Tuning a nanobody against NirD, swap by swap

The target is NirD, the small subunit of nitrite reductase: MLLTLEKNETITWHLACRAEDVPEDGGACALIEGRQVAVFNFTRRGEWYATDNQCPHRQQMALSRGMIGSQGGEPKVACPFHKKTFSLQSGKCLSDKGYEIATYEVRVEDGLVYVAL

The starting binder is a nanobody of 121 residues: EVQLLESGGGEVQPGGSLRLSCAASGFTVSTYVMSWYRQAPGKQREWVSTISDGGKTLYAESVKGRFTISRDNAKNTLYLQMSSLRAEDTAVYYCAALMSLGGGGQFGLYWGQGTLVTVKP

This is the structural model for those sequences.
Amino acid sequence: MLLTLEKNETITWHLACRAEDVPEDGGACALIEGRQVAVFNFTRRGEWYATDNQCPHRQQMALSRGMIGSQGGEPKVACPFHKKTFSLQSGKCLSDKGYEIATYEVRVEDGLVYVAL
Amino acid sequence: EVQLLESGGGEVQPGGSLRLSCAASGFTVSTYVMSWYRQAPGKQREWVSTISDGGKTLYAESVKGRFTISRDNAKNTLYLQMSSLRAEDTAVYYCAALMSLGGGGQFGLYWGQGTLVTVKP
Repeated sequence: MLLTLEKNETITWHLACRAEDVPEDGGACALIEGRQVAVFNFTRRGEWYATDNQCPHRQQMALSRGMIGSQGGEPKVACPFHKKTFSLQSGKCLSDKGYEIATYEVRVEDGLVYVAL
Repeated sequence: EVQLLESGGGEVQPGGSLRLSCAASGFTVSTYVMSWYRQAPGKQREWVSTISDGGKTLYAESVKGRFTISRDNAKNTLYLQMSSLRAEDTAVYYCAALMSLGGGGQFGLYWGQGTLVTVKP
């Protein structure tokens, strides 16, 4: 599946971490071009997700430490501070409609995690 | 102290070849995930190639078949062999090592200073 930007910028892939660096059914944070990106390893589903690490509620750099799970098949993460919960597919807050986070494409190749920014 | 020192850049004609080197000190190249990135004027820095700590190699689609990443453990040096160079390969090329940033769960790249490759029109 190809992602196309609406403007003239192409998607640029960045090395985030090794897959083994991300706890099973957990998250890790990668610093990419000065941005903190949270990466999540849904081990039992064989799925990976990436978002901003900043929770928009109080701007905590905390989502990589959040609890991951699913609700009705939808993958989600709960911020550890005030439990604002975000869809890892849409980035929308599921617990409070006033918040949203950016999500990013993830590719895992030969044990290495790449994020499209 | 960790240092990455790139060299081997220069001017080259289209279709030509260059080999970039990245001499590492303060750590052992073969035990880290190592990458090459490049940045053309006015553009974002882009990933070019990675060699994993297990020796697996990965390449951006734009360079597959033309560039080869390798390392020499005795010299503690990472290489990028570039061939069939094109004008769009003109960029500053950076060596990078994937490193843990503190006590756990945070990772990032440690960068060299870069070396300029110019492919003349």

The site is mostly β-strand. NirD offers a largely hydrophobic surface, including L15, C17, A28, C29, L31, L112 and Y114, with the charged R18, D21, E33 and D110 nearby. The nanobody meets it with its three binding loops, CDR1 to CDR3, and part of its framework. Residues are numbered sequentially along each chain, not by an antibody scheme. Every structure and outcome here is computed, and none comes from a binding measurement.

Each candidate is built on the working design, the best so far, and compared with it. The first, L58V/L98F, is predicted to bind far more weakly than the starting nanobody. Originally, L58 in CDR2 rests against NirD's E109, D110, L112 and Y114, while L98 in CDR3 lies against the target's L15 and C17. With a shorter side chain at one spot and a bulkier one at the other, the binder can no longer be placed reliably. Lost contact and crowding are both plausible causes.

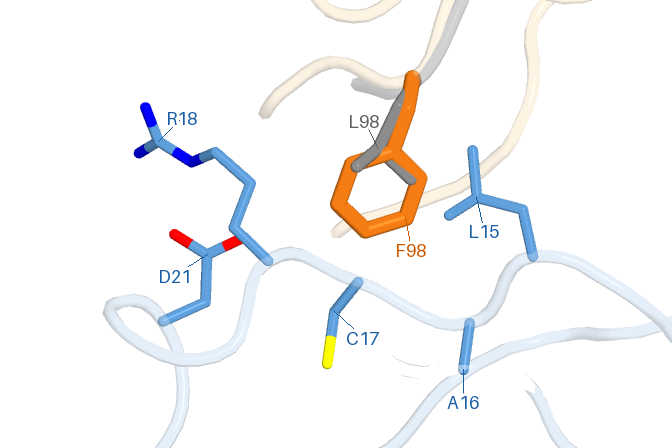
L98F laid onto the earlier design's pose near NirD's L15 and C17, with the old side chain in gray, the new one in orange and target residues in blue. These views use one predicted model apiece and draw its polar contacts as dashes; the discussion ignores those that don't recur across predictions.

S35Y/T50M is expected to be a much weaker binder. The small S35 in CDR1 only grazes NirD's L15, and T50 in CDR2 touches the target's L112 and hydrogen-bonds to its Y114. No dependable complex emerges after the swaps. Methionine lacks threonine's hydroxyl, and tyrosine needs far more room than serine, so either could be responsible.

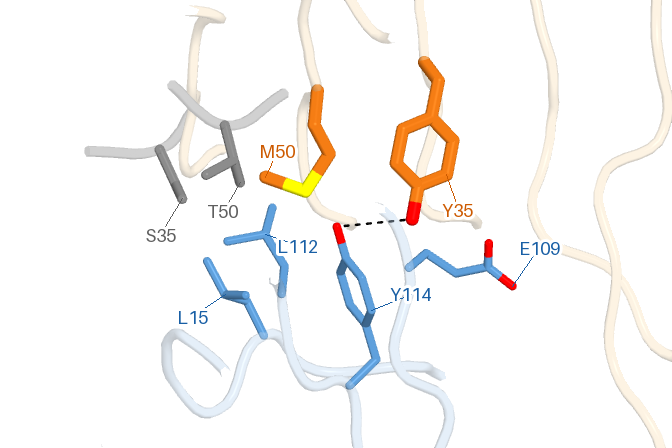
T50M and S35Y with NirD's L15, E109, L112 and Y114.

For S52F/L101K/F107R, the prediction is much weaker binding. S52 in CDR2 starts out just within reach of the target's L112, and L101 in CDR3 leans on its L31. The binder's F107 sets its ring against NirD's C17, D21 and A28 while its backbone hydrogen-bonds to those of C29 and L31. The candidate has no trustworthy placement. Putting positive charges on a mostly oily surface is a likely cost, though the new ring at 52 may contribute.

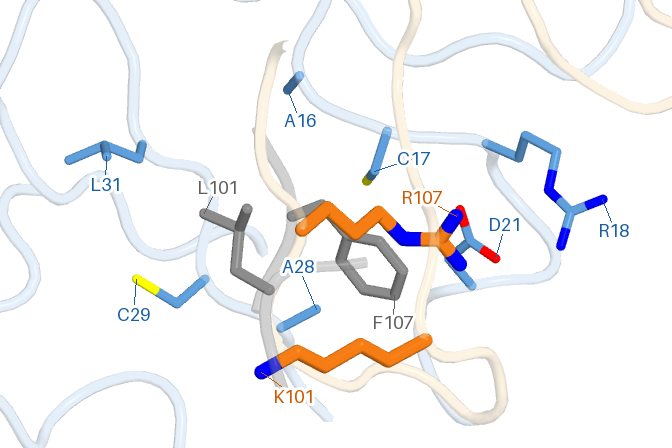
F107R and L101K laid onto the earlier design's pose, beside NirD's C17, D21, A28, C29 and L31.

T50F/L98Y is predicted to bind far more weakly. Phenylalanine removes the CDR2 hydroxyl next to NirD's Y114, and tyrosine puts a large ring where the CDR3 leucine meets the target's L15 and C17. The resulting complex is too uncertain to read. Along with the earlier candidates, this hints that positions 50 and 98 have little spare room, although neither has been changed alone.

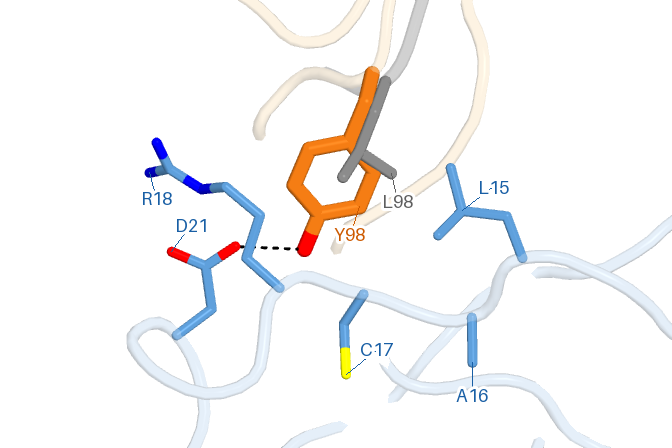
L98Y beside NirD's L15, A16, C17, R18 and D21.

Y32H/G105F/Q106F is predicted to bind more tightly and becomes the working design. In CDR3, G105 offers only a backbone hydrogen bond to NirD's C29. F105 keeps that bond and adds a ring against the target's P23 and A28. Next door, Q106 merely brushes NirD's C29 and Q36, whereas F106 settles against both and against L31. Position 32 in CDR1 makes no lasting contact before or after. Burying more nonpolar surface under the rings is the natural explanation, but the gain belongs to the three swaps together.

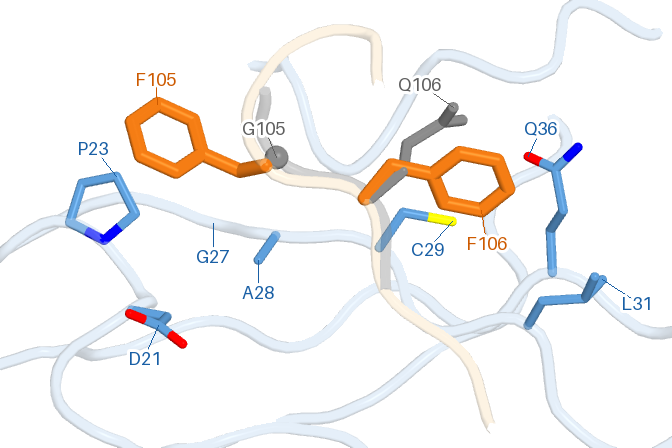
G105F and Q106F with NirD's P23, A28, C29, L31 and Q36.

With F107G alone, the nanobody is expected to be a much weaker binder. Glycine keeps the backbone bond to NirD's L31 but loses the one to C29, along with the ring's contacts with C17, D21 and A28. The effect spreads: the binder's F105 shifts from the target's P23 and A28 to its C29 and Q36, and V33 in CDR1 loses touch with NirD's R18. A new backbone hydrogen bond between framework R45 and the target's T12 does not compensate. The ring at 107 appears both to cover its own patch and to hold the loop in position.

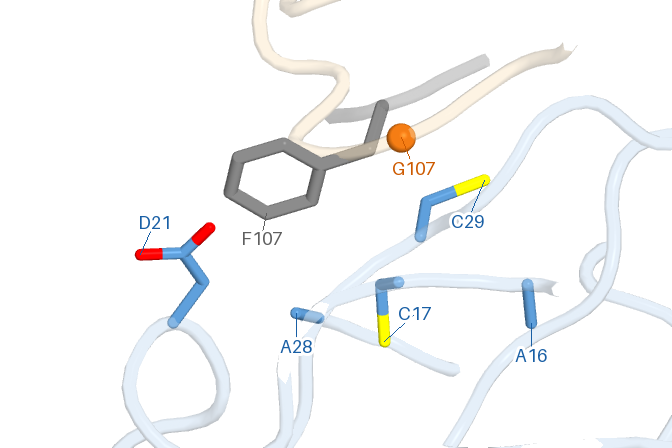
F107G with NirD's A16, C17, D21, A28 and C29.

Y59R leaves predicted binding essentially unchanged. Neither tyrosine nor arginine at this CDR2 position keeps up a contact with the target, which probably explains why so large a chemical change matters so little. The working design keeps Y59.

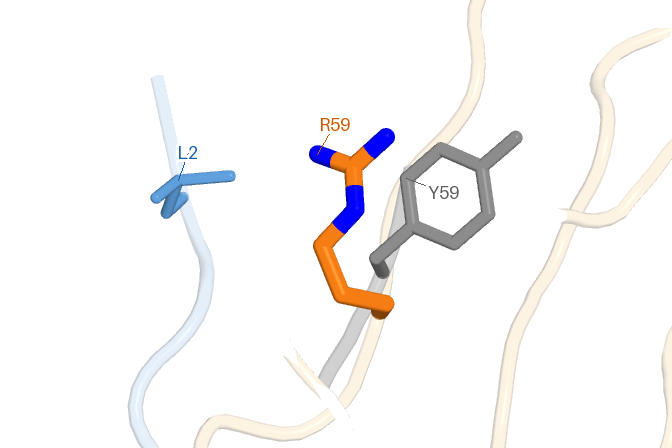
Y59R shown with NirD's L2.

V33D is predicted to bind far more tightly, and it joins the working design. Valine at this CDR1 position touches NirD's R18 and L112. Aspartate, similar in size, keeps those contacts and adds a salt bridge to R18. The binder's K56 also regains its starting contact with the target's D110. Because this is a single swap, the credit is clear, and the likely reason is that a positively charged target side chain now has a negative partner in place of an oily one.

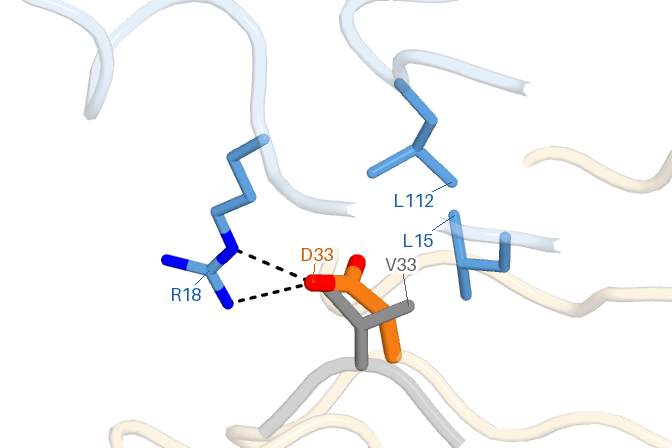
V33D with NirD's L15, R18 and L112.

The CDR2 pair D53F/L58W gives what is expected to be a much weaker binder. D53 makes its own salt bridge with NirD's R18, and phenylalanine still touches that arginine but cannot pair with its charge. L58, which in the working design meets the target's E109 and Y114, becomes a tryptophan that meets only E109. Both side chains grow, yet each gives up an interaction, and either loss could matter.

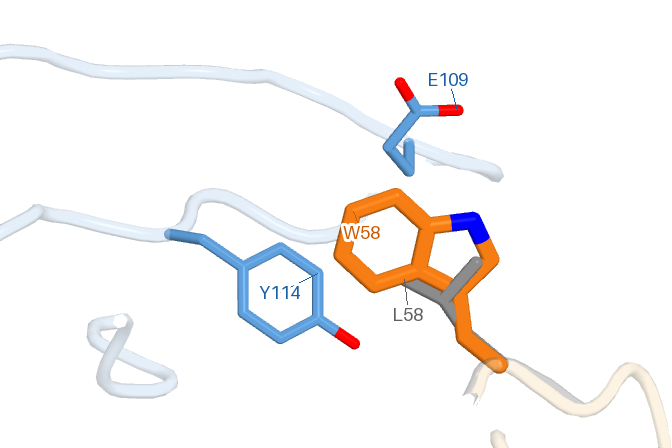
L58W beside NirD's E109 and Y114.

F105P is predicted to bind more weakly. Proline preserves this CDR3 position's contacts with NirD's P23 and A28, as well as the backbone bond to C29, but the neighboring F106 slips away from the target's Q36. The contacts change too little to explain much. Proline may cover less surface than phenylalanine, or its rigid backbone may nudge the loop.

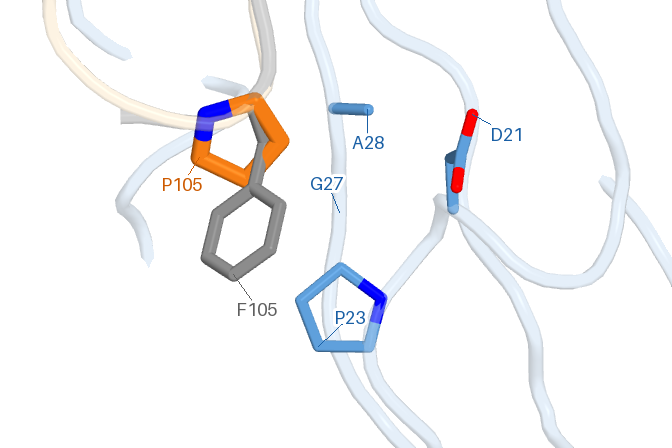
F105P with NirD's D21, P23, G27 and A28.

Much weaker binding is predicted for D33I/F105G. Isoleucine in CDR1 still touches NirD's R18 and L112 but forms no salt bridge. Glycine in CDR3 retains the backbone bond to the target's C29 and leaves P23 and A28 without their ring. The candidate undoes features of both earlier gains, so the loss cannot be divided between the swaps.

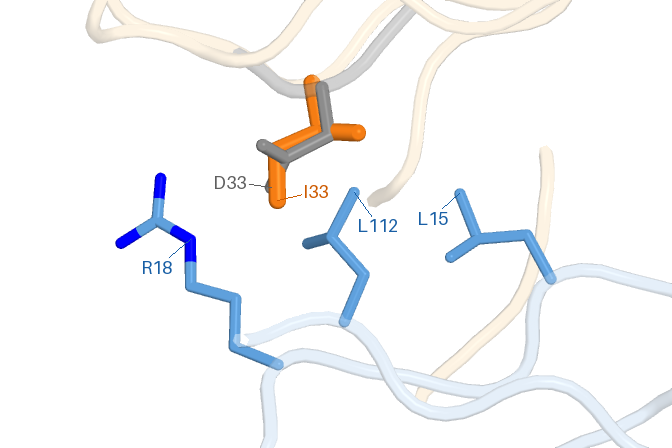
D33I with NirD's L15, R18 and L112.

K56Y is expected to be a far weaker binder. The CDR2 lysine lies against D110 in a NirD loop, and with tyrosine there the binder finds no convincing position on the target. That modest contact hardly accounts for so large an effect. Lysine's positive charge may suit the area around the target's acidic E109 and D110 even without a salt bridge, or the stiff ring may not fit.

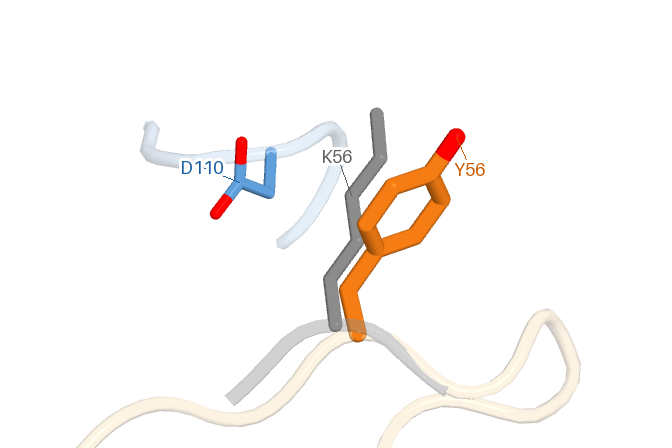
K56Y beside NirD's D110.

With S35N, the nanobody is predicted to bind more weakly. Serine and asparagine at this CDR1 position both make only glancing contact with NirD's L15, so the contacts offer no explanation. A preference for a small side chain would fit both this result and the earlier candidate carrying tyrosine here.

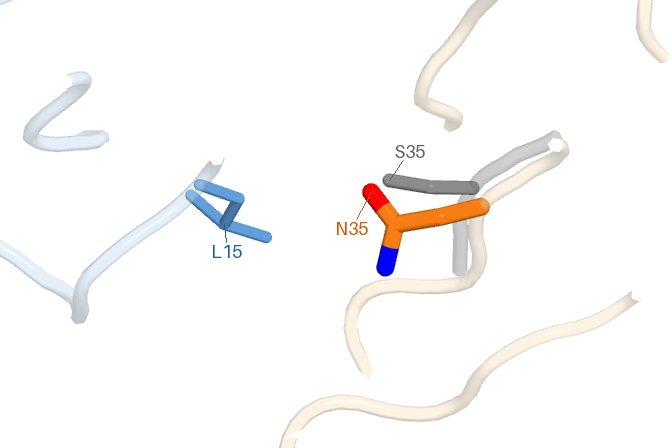
S35N beside NirD's L15.

D33S/D53T/L98N is expected to be a much weaker binder. It removes the aspartates in CDR1 and CDR2 that pair with NirD's R18, and puts a polar amide where the CDR3 leucine meets the target's L15 and C17. No reliable binding arrangement remains to inspect. Presumably the loss of charge pairing, of hydrophobic contact, or of both is to blame.

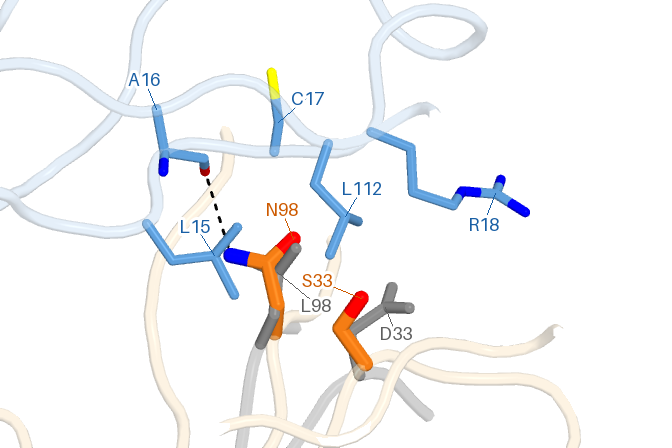
L98N and D33S with NirD's L15, C17, R18 and L112.

D33V/F105R/F106E is predicted to bind far more weakly. Valine gives up the salt bridge to NirD's R18. In CDR3, arginine keeps the contacts F105 made, but glutamate at 106 only skims the target's C29 and leaves L31 and Q36. Elsewhere, the binder's L58 picks up NirD's D110, and its D53 ends up near the like-charged E20 of the target. Reversing V33D could explain much of the drop, and charges probably suit the CDR3 patch less well than rings do.

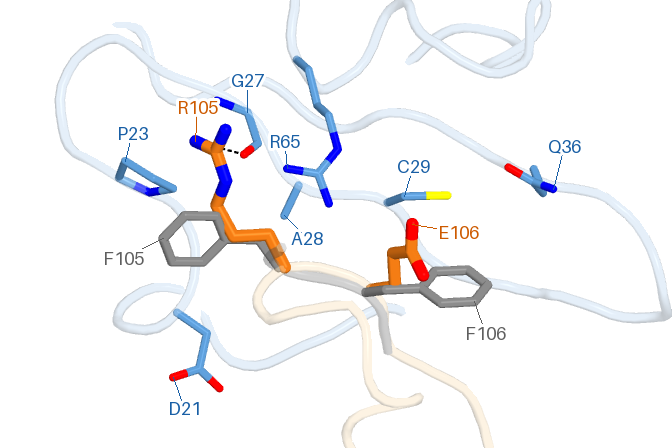
F105R and F106E with NirD's P23, A28, C29 and Q36.

D53E/L58N is expected to be a stronger binder, and both CDR2 swaps are kept. E53 lies against NirD's R18 without the salt bridge that aspartate made, and N58 has only faint contact with the target's E109 and Y114, where leucine sat firmly. Framework Q44 gains a hydrogen bond to the backbone of NirD's T10, while the binder's F106 loses the target's Q36. The local contacts do not explain the improvement. A small shift in how the whole nanobody sits is one possibility.

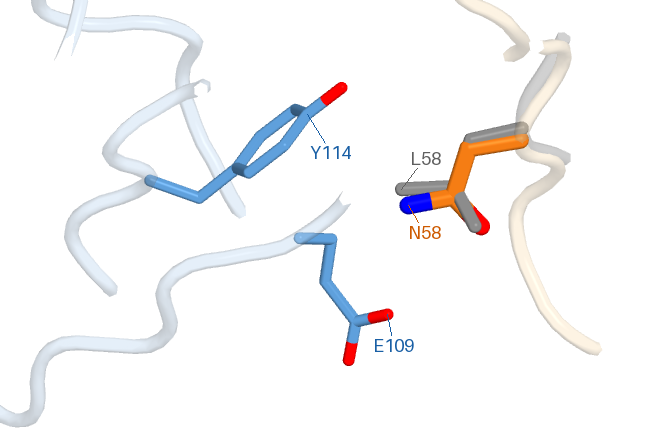
L58N beside NirD's E109 and Y114.

That candidate is the best design overall. It carries Y32H/V33D/D53E/L58N/G105F/Q106F, has a confidently modelled interface, and is predicted to bind far more tightly than the starting nanobody. Its sequence is: EVQLLESGGGEVQPGGSLRLSCAASGFTVSTHDMSWYRQAPGKQREWVSTISEGGKTNYAESVKGRFTISRDNAKNTLYLQMSSLRAEDTAVYYCAALMSLGGGFFFGLYWGQGTLVTVKP

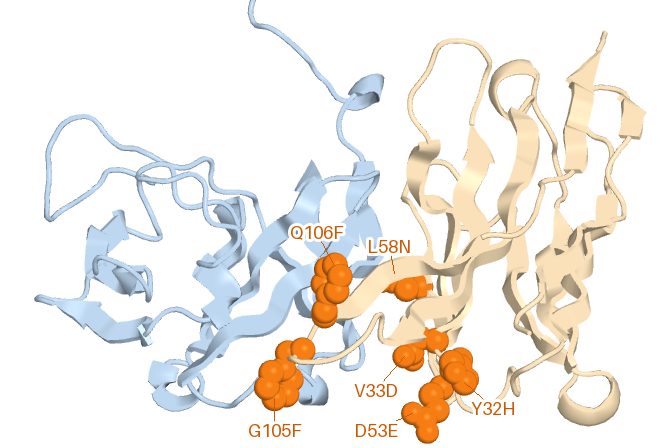
The whole final complex, with NirD in pale blue, the nanobody in pale orange and the side chains that differ from the start as orange spheres.

Against this target, the predictions favor a short acidic side chain at binder position 33, paired with NirD's R18, and a hydrophobic CDR3 that bonds backbone to backbone with the target's C29 and L31. In that loop, single swaps support phenylalanine at 107 and 105, covering NirD's C17, P23 and A28. F106, L98 and L101 extend the nonpolar cover, though the evidence for them comes from combined swaps.

Around that core, the predictions favor lysine at 56 beside NirD's D110, a small serine at 35, and probably threonine at 50 for its bond to the target's Y114. E53 and N58 are favored as a pair. The framework also takes part, untested by any swap: Y37 bonds to the backbone of NirD's L15, R45 pairs with its E33, and W47 rests against its W13 and Y114. The changes to avoid, by these predictions, are removing the charge at 33, stripping the CDR3 rings or trading them for charges, and adding bulky aromatics at 35, 50, 56, 58 or 98, since every candidate carrying one there is expected to bind much more weakly.